User: The target is UPF0125 protein I596_2553, from Rhodanobacteraceae.

Target sequence: MAEPSIRVEIAYADAAHQFLAEHRFAAGTTLAQALEASEVDRICRITWRTLAVGVWSRQAAPDTVLADGDRIEIYRPLKADPKDARRRRAAKGKPPRQP

Starting minibinder: GEEEEAEEELEQLRQQFWIFQLTFQRAMRRAKDNEEAQESLRGIAELMRDVRRLMRKVGPDDEEGLDELFEAWDELMEEFSKIDLEEFKYILRQ

Predicted starting complex, target first:
């Protein structure tokens, strides 16, 4: 008897890789289980556990149970707060533009 | 230095936008015959056009433009976070 399956997309991108693949997993599969099975670490030469992960652009824990149609996304996090970092750089290094 | 850091941040944002765009384009295709879904996605589509427009114009030495771009991105993510996640997943699963 075949168990119900779910469709899950996995996406990762950096300057060297644009990984997008759809997989089928058993119902009840977690985010971590899906990423291990996908071989994304080997293919993209990353360690996903050290990166930010999410489902449909919302942060998710590795033990998150996936649903049919989910997309797991793996991000390289931006520096701490890019808006704050840019403001700190502007204050220190670049003169204000004249009106 | 600071321009190199800005280049890295800009490239990282381009990659995150690319991933998000793949998701959103699928949602728009799946919502084609669903007026309620289309309306939920329309505001997001407008914000994505703003981010895309800014990404094409802004370079790493344009600090005012970078501020505007990242603010537009933050607004996009904020508005996306307001969408009912289950409704959005339903659209994508079709």
């Amino acid at each position: 008897m075949a168990e119900p399956s779910i469709r899950v997309e996995i996406a990762y991108a950096d300057a060297a890789h644009q990984f997008l693949a759809e997989h089928r997993f058993a119902a009840g599969t977690t985010l971590a289980q899906a990423l291990e099975a996908s071989e994304v670490d080997r293919i993209c030469r990353i360690t996903w556990r050290t990166l930010a992960v999410g489902v449909w652009s919302r942060q998710a824990a590795p033990d998150t149970v996936l649903a049919d149609g989910d997309r797991i996304e793996i991000y390289r996090p931006l520096k701490a707060d890019p808006k704050d970092a840019r403001r700190r750089r502007a204050a220190k290094g670049k003169p204000p533009r004249q009106p | 230095g600071e321009e190199e850091e800005a280049e890295e941040e800009l490239e990282q944002l381009r990659q995150q936008f690319w991933i998000f765009q793949l998701t959103f384009q699928r949602a728009m295709r799946r919502a084609k015959d669903n007026e309620e879904a289309q309306e939920s996605l329309r505001g997001i589509a407008e914000l994505m056009r703003d981010v895309r427009r800014l990404m094409r114009k802004v370079g790493p030495d344009d600090e005012e433009g970078l501020d505007e771009l990242f603010e537009a991105w933050d607004e996009l993510m904020e508005e996306f976070s307001k969408i009912d996640l289950e409704e959005f997943k339903y659209i994508l699963r079709q």

Advisor: All structures and effects on binding here are predictions rather than measurements, and may be mistaken.

User: What does T23E+D67V do to the starting binder?

Advisor: The pair is predicted to destabilize the complex. T23 originally rests against target W56 and hydrogen-bonds to target R71, while D67 forms a salt bridge with target R86. The variant has no reliable placement, so its contacts are unknown. Valine cannot keep a salt bridge and glutamate may fit poorly in threonine's place, but neither substitution can be singled out.

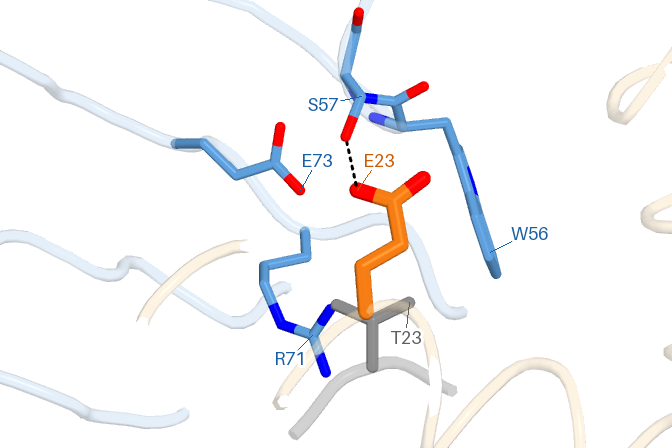
T23E near target W56, S57, R71 and E73, with the old side chain gray, the new one orange and target residues blue. The close-ups each come from a single predicted structure, whose polar contacts are dashed; only those that persist from model to model count as bonds in the text.

User: What about L85Y?

Advisor: L85Y is favored by the calculation and becomes the current lead. In helix 4, leucine touches only target R58. Tyrosine keeps that contact, reaches target W56 and hydrogen-bonds to the backbone of target V55. Its larger ring and polar tip may cover this patch better, even though binder I83 loses a backbone hydrogen bond to target R58.

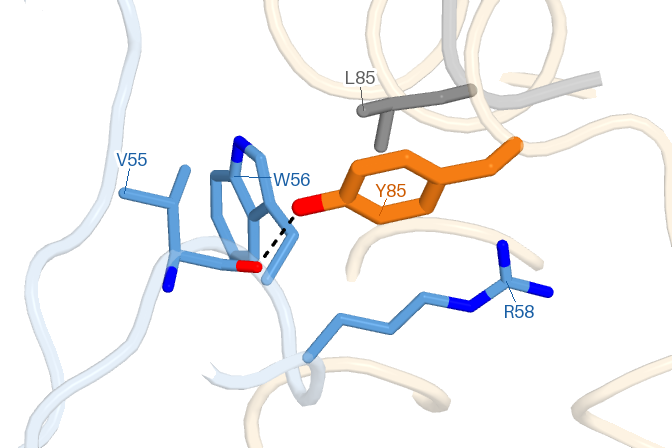
L85Y beside target V55, W56 and R58.

User: How does I19V fare on that background?

Advisor: It is less likely to bind, by the model, and is dropped. I19, in helix 1, lies against target E73. Valine is one carbon smaller and may fill that space less well in this setting, but the variant's position is too uncertain to tell.

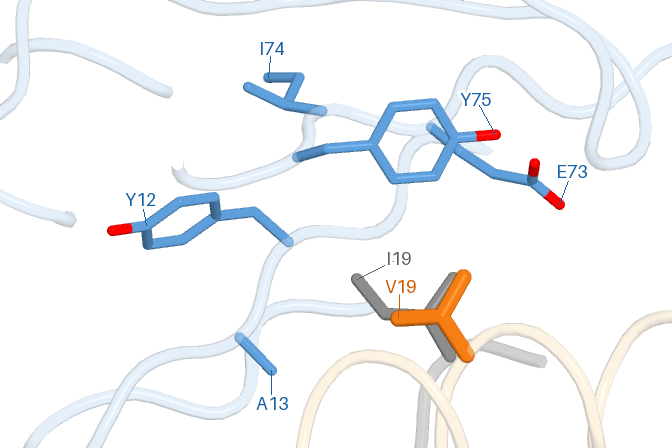
I19V near target Y12, A13, E73 and Y75.

User: And T23Y+S81D?

Advisor: The calculation strongly disfavors it. In the current lead, T23 touches target W56 and hydrogen-bonds to target R71 and E73, while the backbone of S81 bonds to target R58. No dependable arrangement emerges for the variant. Tyrosine may be too bulky for threonine's niche, although the added aspartate could also contribute.

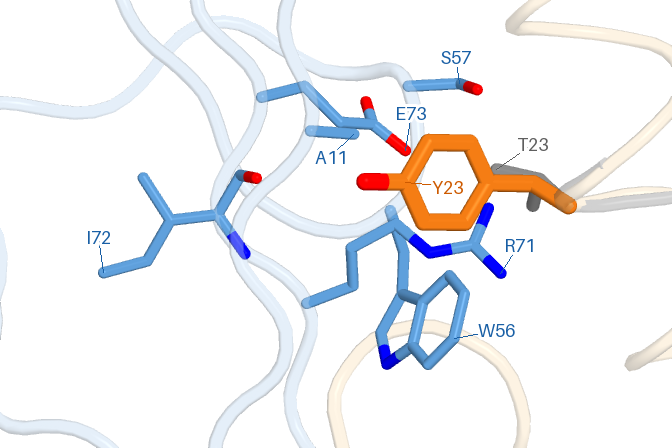
T23Y laid onto the earlier design's pose, near target W56, R71 and E73.

User: What happens with F80R+R93Y?

Advisor: This variant is predicted to destabilize the complex. R80 still touches target S57 and adds a hydrogen bond to it, but lacks F80's backbone bond to target R58. Near the binder's end, Y93 leans on target D68, giving up R93's salt bridge with target D70. Binder Y85 also loses its contacts with target V55 and W56. The missing charge pair is one plausible cause among several.

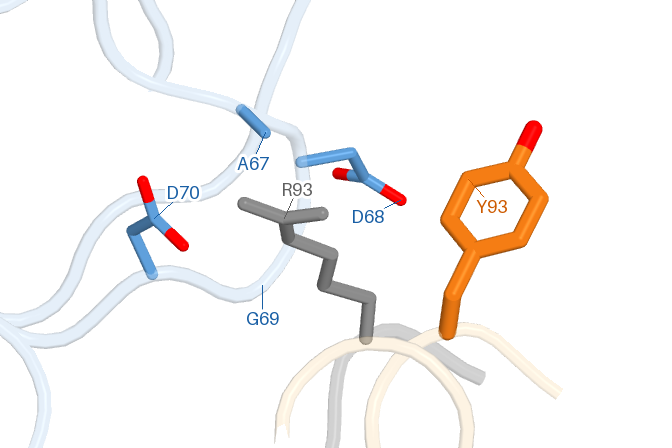
R93Y beside target A67, D68, G69 and D70.

User: What does R93F do alone?

Advisor: It is disfavored by the calculation, so R93 stays. Arginine touches target A67 and G69 and pairs with target D70. The variant cannot be placed with confidence, but phenylalanine has no charge to offer, which suggests that this acidic loop prefers a positive partner.

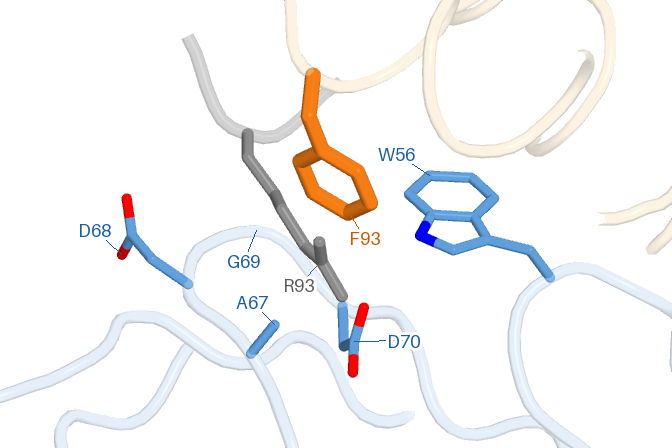
R93F near target W56 and the loop from A67 to D70.

User: How about Q16N+I19V?

Advisor: Together they are predicted to stabilize the complex greatly, and the variant becomes the current lead. Q16 only grazes target R76, whereas N16 hydrogen-bonds to its backbone and lies against target Y75. V19 contacts target A11, Y12, A13, E73 and Y75, where isoleucine meets only E73. The binder shifts, and its E9 reaches target L78 and K79, while its Y85 lets go of target V55 and W56.

Since I19V alone is disfavored, Q16N makes the difference on that background, perhaps by letting helix 1 settle closer. Whether Q16N would help without valine is untested.

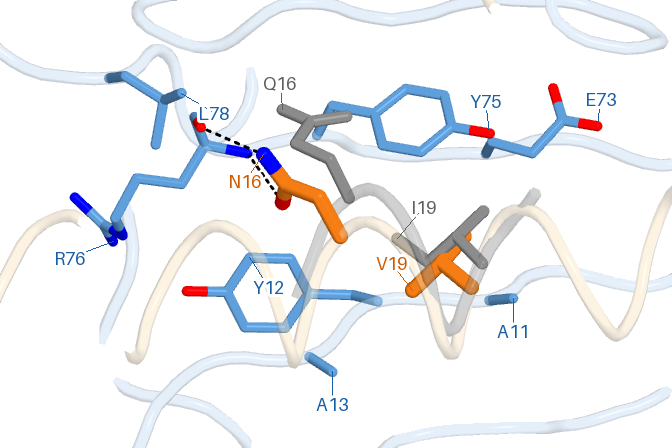
Q16N+I19V among target A11, Y12, A13, E73, Y75 and R76.

User: What is the effect of L92M?

Advisor: By the model, it is much less likely to bind. Both side chains touch target W56 from helix 4, so the local contact does not explain the result. The binder shifts, however, and helix 1 loses hydrogen bonds to the backbones of target K79 and A13. Branched leucine may hold the overall alignment better than flexible methionine.

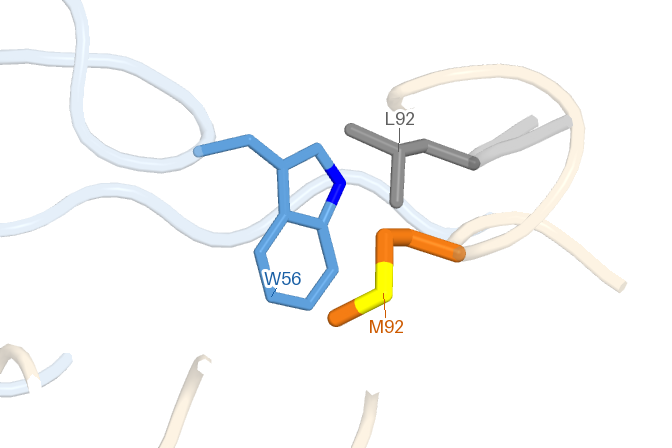
L92M next to target W56.

User: And N16W?

Advisor: N16W is strongly disfavored by the calculation. Asparagine fits against target Y75 while bonding to the backbone of target R76. The tryptophan variant has no trustworthy pose, and its large ring probably cannot reproduce that close polar fit.

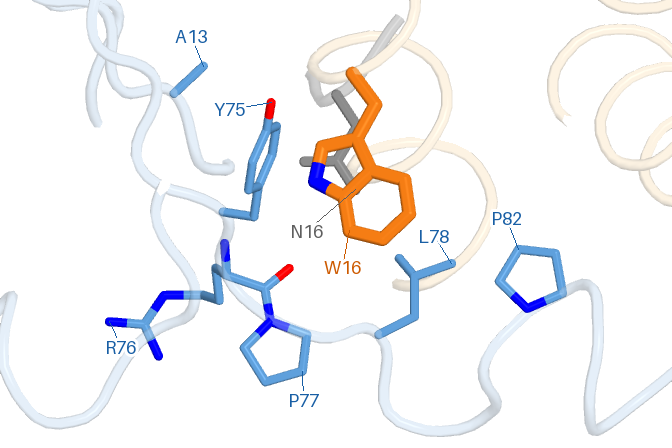
N16W near target Y75, R76, P77 and L78.

User: What comes of N16Q+R93Q?

Advisor: A large destabilization of the complex is predicted, with no reliable picture of the new contacts. The pair lengthens the amide that bonds to the backbone of target R76 and removes the charge that pairs with target D70. Both could matter, and their shares cannot be separated.

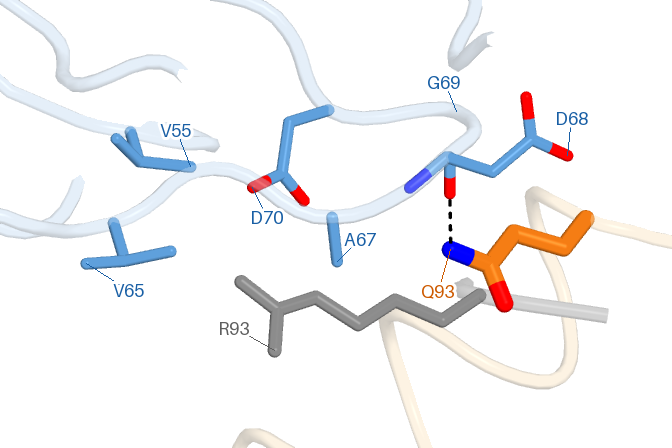
R93Q near target A67, D68, G69 and D70.

User: What about E9L in the binder?

Advisor: The calculation disfavors it. Leucine still touches target L78 and K79, but its side chain cannot make glutamate's hydrogen bond to the K79 backbone. The pose moves, and binder Q12 loses contacts with target A13, D14 and R76. Packing alone seems insufficient at this end of helix 1.

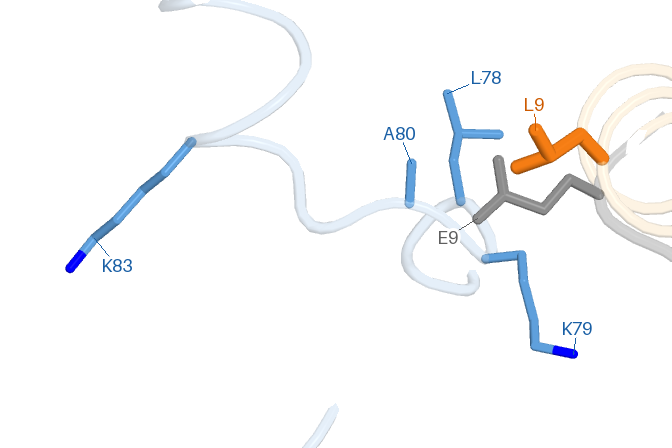
Binder E9L beside target L78, K79 and A80.

User: How does Q15E+A27M compare?

Advisor: It is about as likely to bind, by the model, and the current lead stays. E15 keeps Q15's packing against target A13 and D14 but loses the hydrogen bond to target Q18. M27 rests on target W56, which alanine scarcely reaches. The effects may cancel, or each may be small.

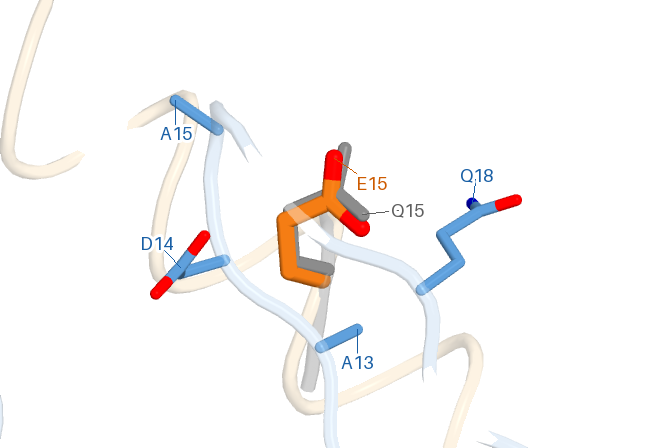
Q15E near target A13, D14 and Q18.

User: And R26K+F70M?

Advisor: This pair is favored by the calculation and becomes the current lead. K26 keeps arginine's salt bridge with target E9 and its contacts with target W56 and R71. It adds packing against target E9, loses a hydrogen bond to the backbone of target G69, and remains near the like charge of target R71.

In helix 3, M70 touches target A80 as well as target L78, which phenylalanine already meets. Binder D50 also gains a salt bridge with target R97. A better fit at either site could be responsible.

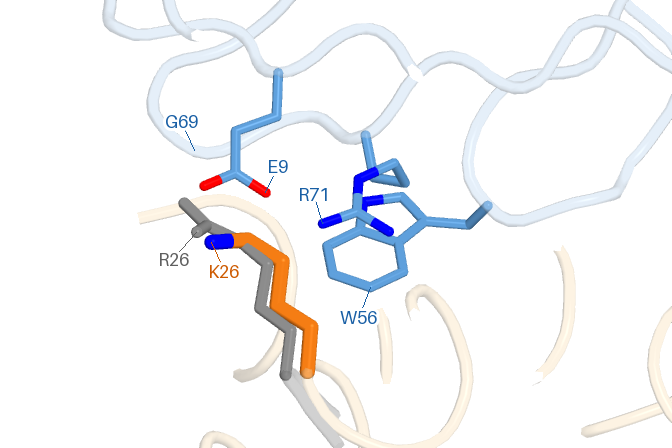
R26K among target E9, W56, G69 and R71.

User: What does M70L change?

Advisor: The predicted stability is essentially unchanged, so M70 is kept. Leucine touches target A85 instead of target L78 and A80. This position seems to accept either hydrophobic side chain without depending on one particular contact.

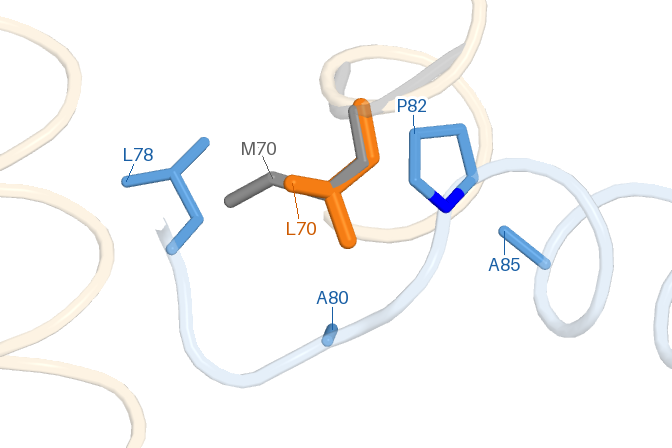
M70L near target L78, A80, P82 and A85.

User: What about Q12N+F80N?

Advisor: The calculation has no clear preference, and neither substitution is kept. Position 12 trades a hydrogen bond to the backbone of target A13 for one to that of target P77. N80 replaces the ring's packing against target S57 with a hydrogen bond, and its backbone bonds to target R58. New polar contacts may make up for lost packing.

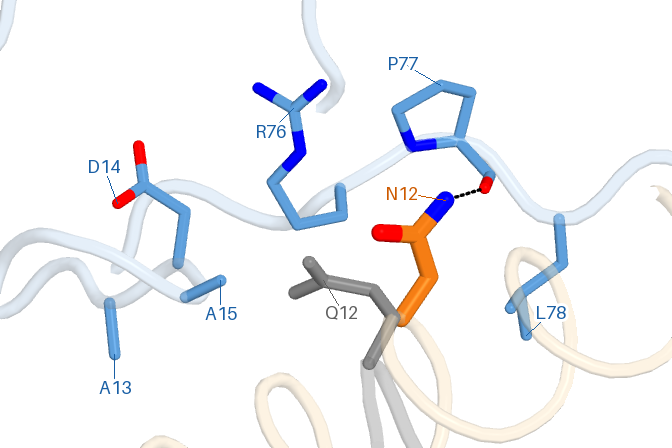
Q12N near target A13, D14, R76 and P77.

User: How does Q15G fare?

Advisor: It is predicted to destabilize the complex. Q15 lies against target A13 and D14 and hydrogen-bonds to target Q18, whereas glycine only brushes the surface. Since the variant containing Q15E tolerates losing that bond, the likelier causes are lost packing and glycine's tendency to loosen a helix.

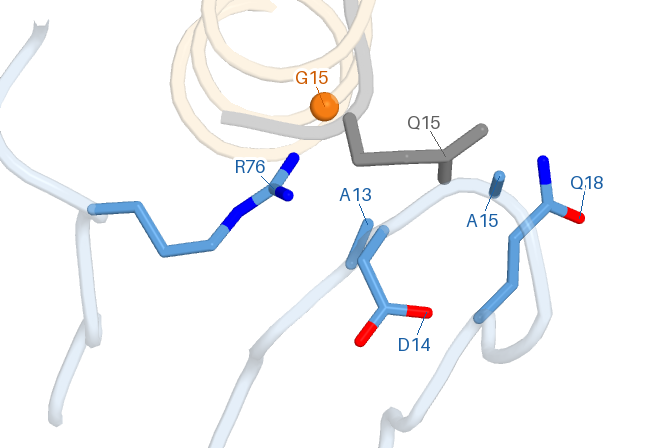
Q15G near target A13, D14, Q18 and R76.

User: And L22T+A45G?

Advisor: This variant is less likely to bind, by the model. T22 hydrogen-bonds to target R71 but loses leucine's hydrophobic contact with target L20. Position 45 has no lasting target contact before or after, though glycine could weaken helix 2. Either substitution might account for the result.

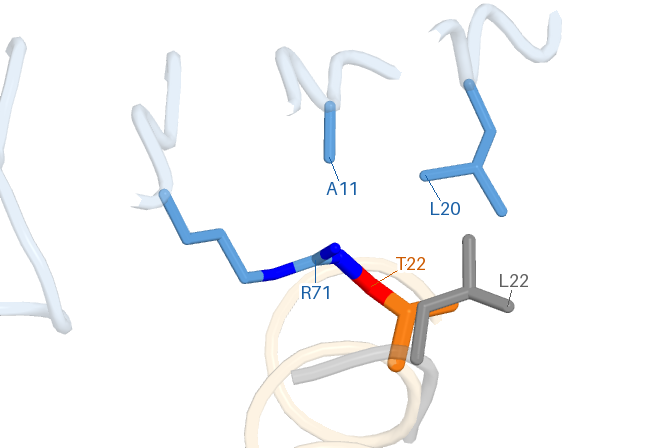
L22T beside target A11, L20 and R71.

User: What happens with Q12A?

Advisor: It is neither favored nor disfavored, and Q12 stays. Glutamine bonds to the backbone of target A13 and touches target D14, R76 and L78, while alanine hardly reaches the target. Binder N16 gains contact with target R76, which may compensate. A well-connected residue can still be dispensable.

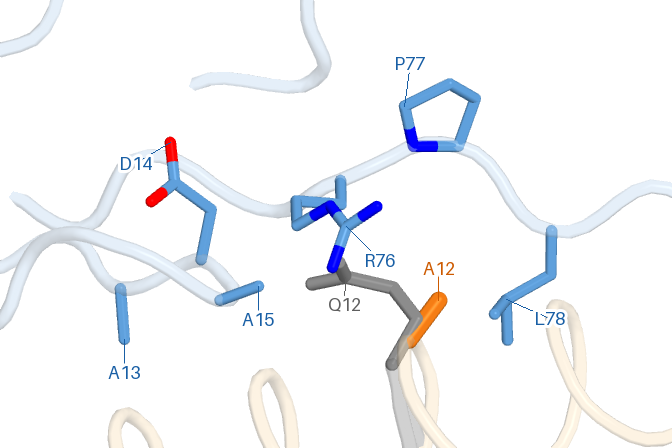
Q12A near target A13, D14, R76 and L78.

User: What does F80H do?

Advisor: F80H is predicted to destabilize the complex sharply. Histidine touches target S57 just as phenylalanine does, although binder E75, M77 and R93 lose contacts with target P99, Y75 and A67, respectively. The local contacts do not explain so large an effect, and neither does polarity alone, since the variant containing F80N holds level.

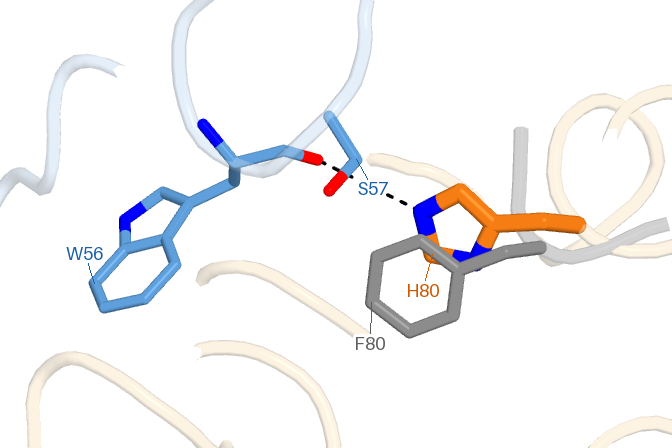
F80H beside target W56 and S57.

User: Which design is best overall?

Advisor: The one carrying Q16N+I19V+R26K+F70M+L85Y. By the model, it is far more likely to bind than the starting design, and its interface is predicted with confidence.

Final sequence: GEEEEAEEELEQLRQNFWVFQLTFQKAMRRAKDNEEAQESLRGIAELMRDVRRLMRKVGPDDEEGLDELMEAWDELMEEFSKIDYEEFKYILRQ

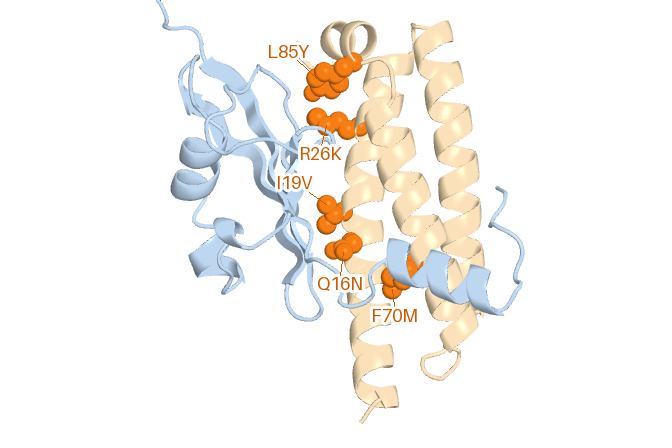
The whole final complex, with the target pale blue, the binder pale orange and side chains that differ from the start as orange spheres.

User: What does this target want from a binder?

Advisor: The predictions favor compact side chains at the center of helix 1: N16 against target Y75 and the R76 backbone, V19 alongside it on the target's strands, and T23 bonding to target R71 and E73. Around them, they favor a hydrogen-bonding glutamate at binder position 9, a side chain at 15 that covers target A13 and D14, leucine at 22 against target L20, and a positive residue at 26 facing target E9.

Toward the binder's other end, the preferred set is F80 on target S57, Y85 on target R58, L92 on target W56 and R93 paired with target D70. Acidic residues in helices 2 and 3 meet the target's basic tail in the model, though their contribution is not isolated. Binder position 12 tolerates alanine, and 70 takes methionine or leucine.

The calculations argue against tryptophan at 16, glycine at 15, leucine at 9, histidine at 80, methionine at 92 and removing the charge at 93. Bulky or acidic residues at 23 also look unfavorable, though only paired substitutions support that. Neighboring positions are best judged together, since valine at 19 is disfavored beside Q16 yet belongs to a strongly favored pair with N16.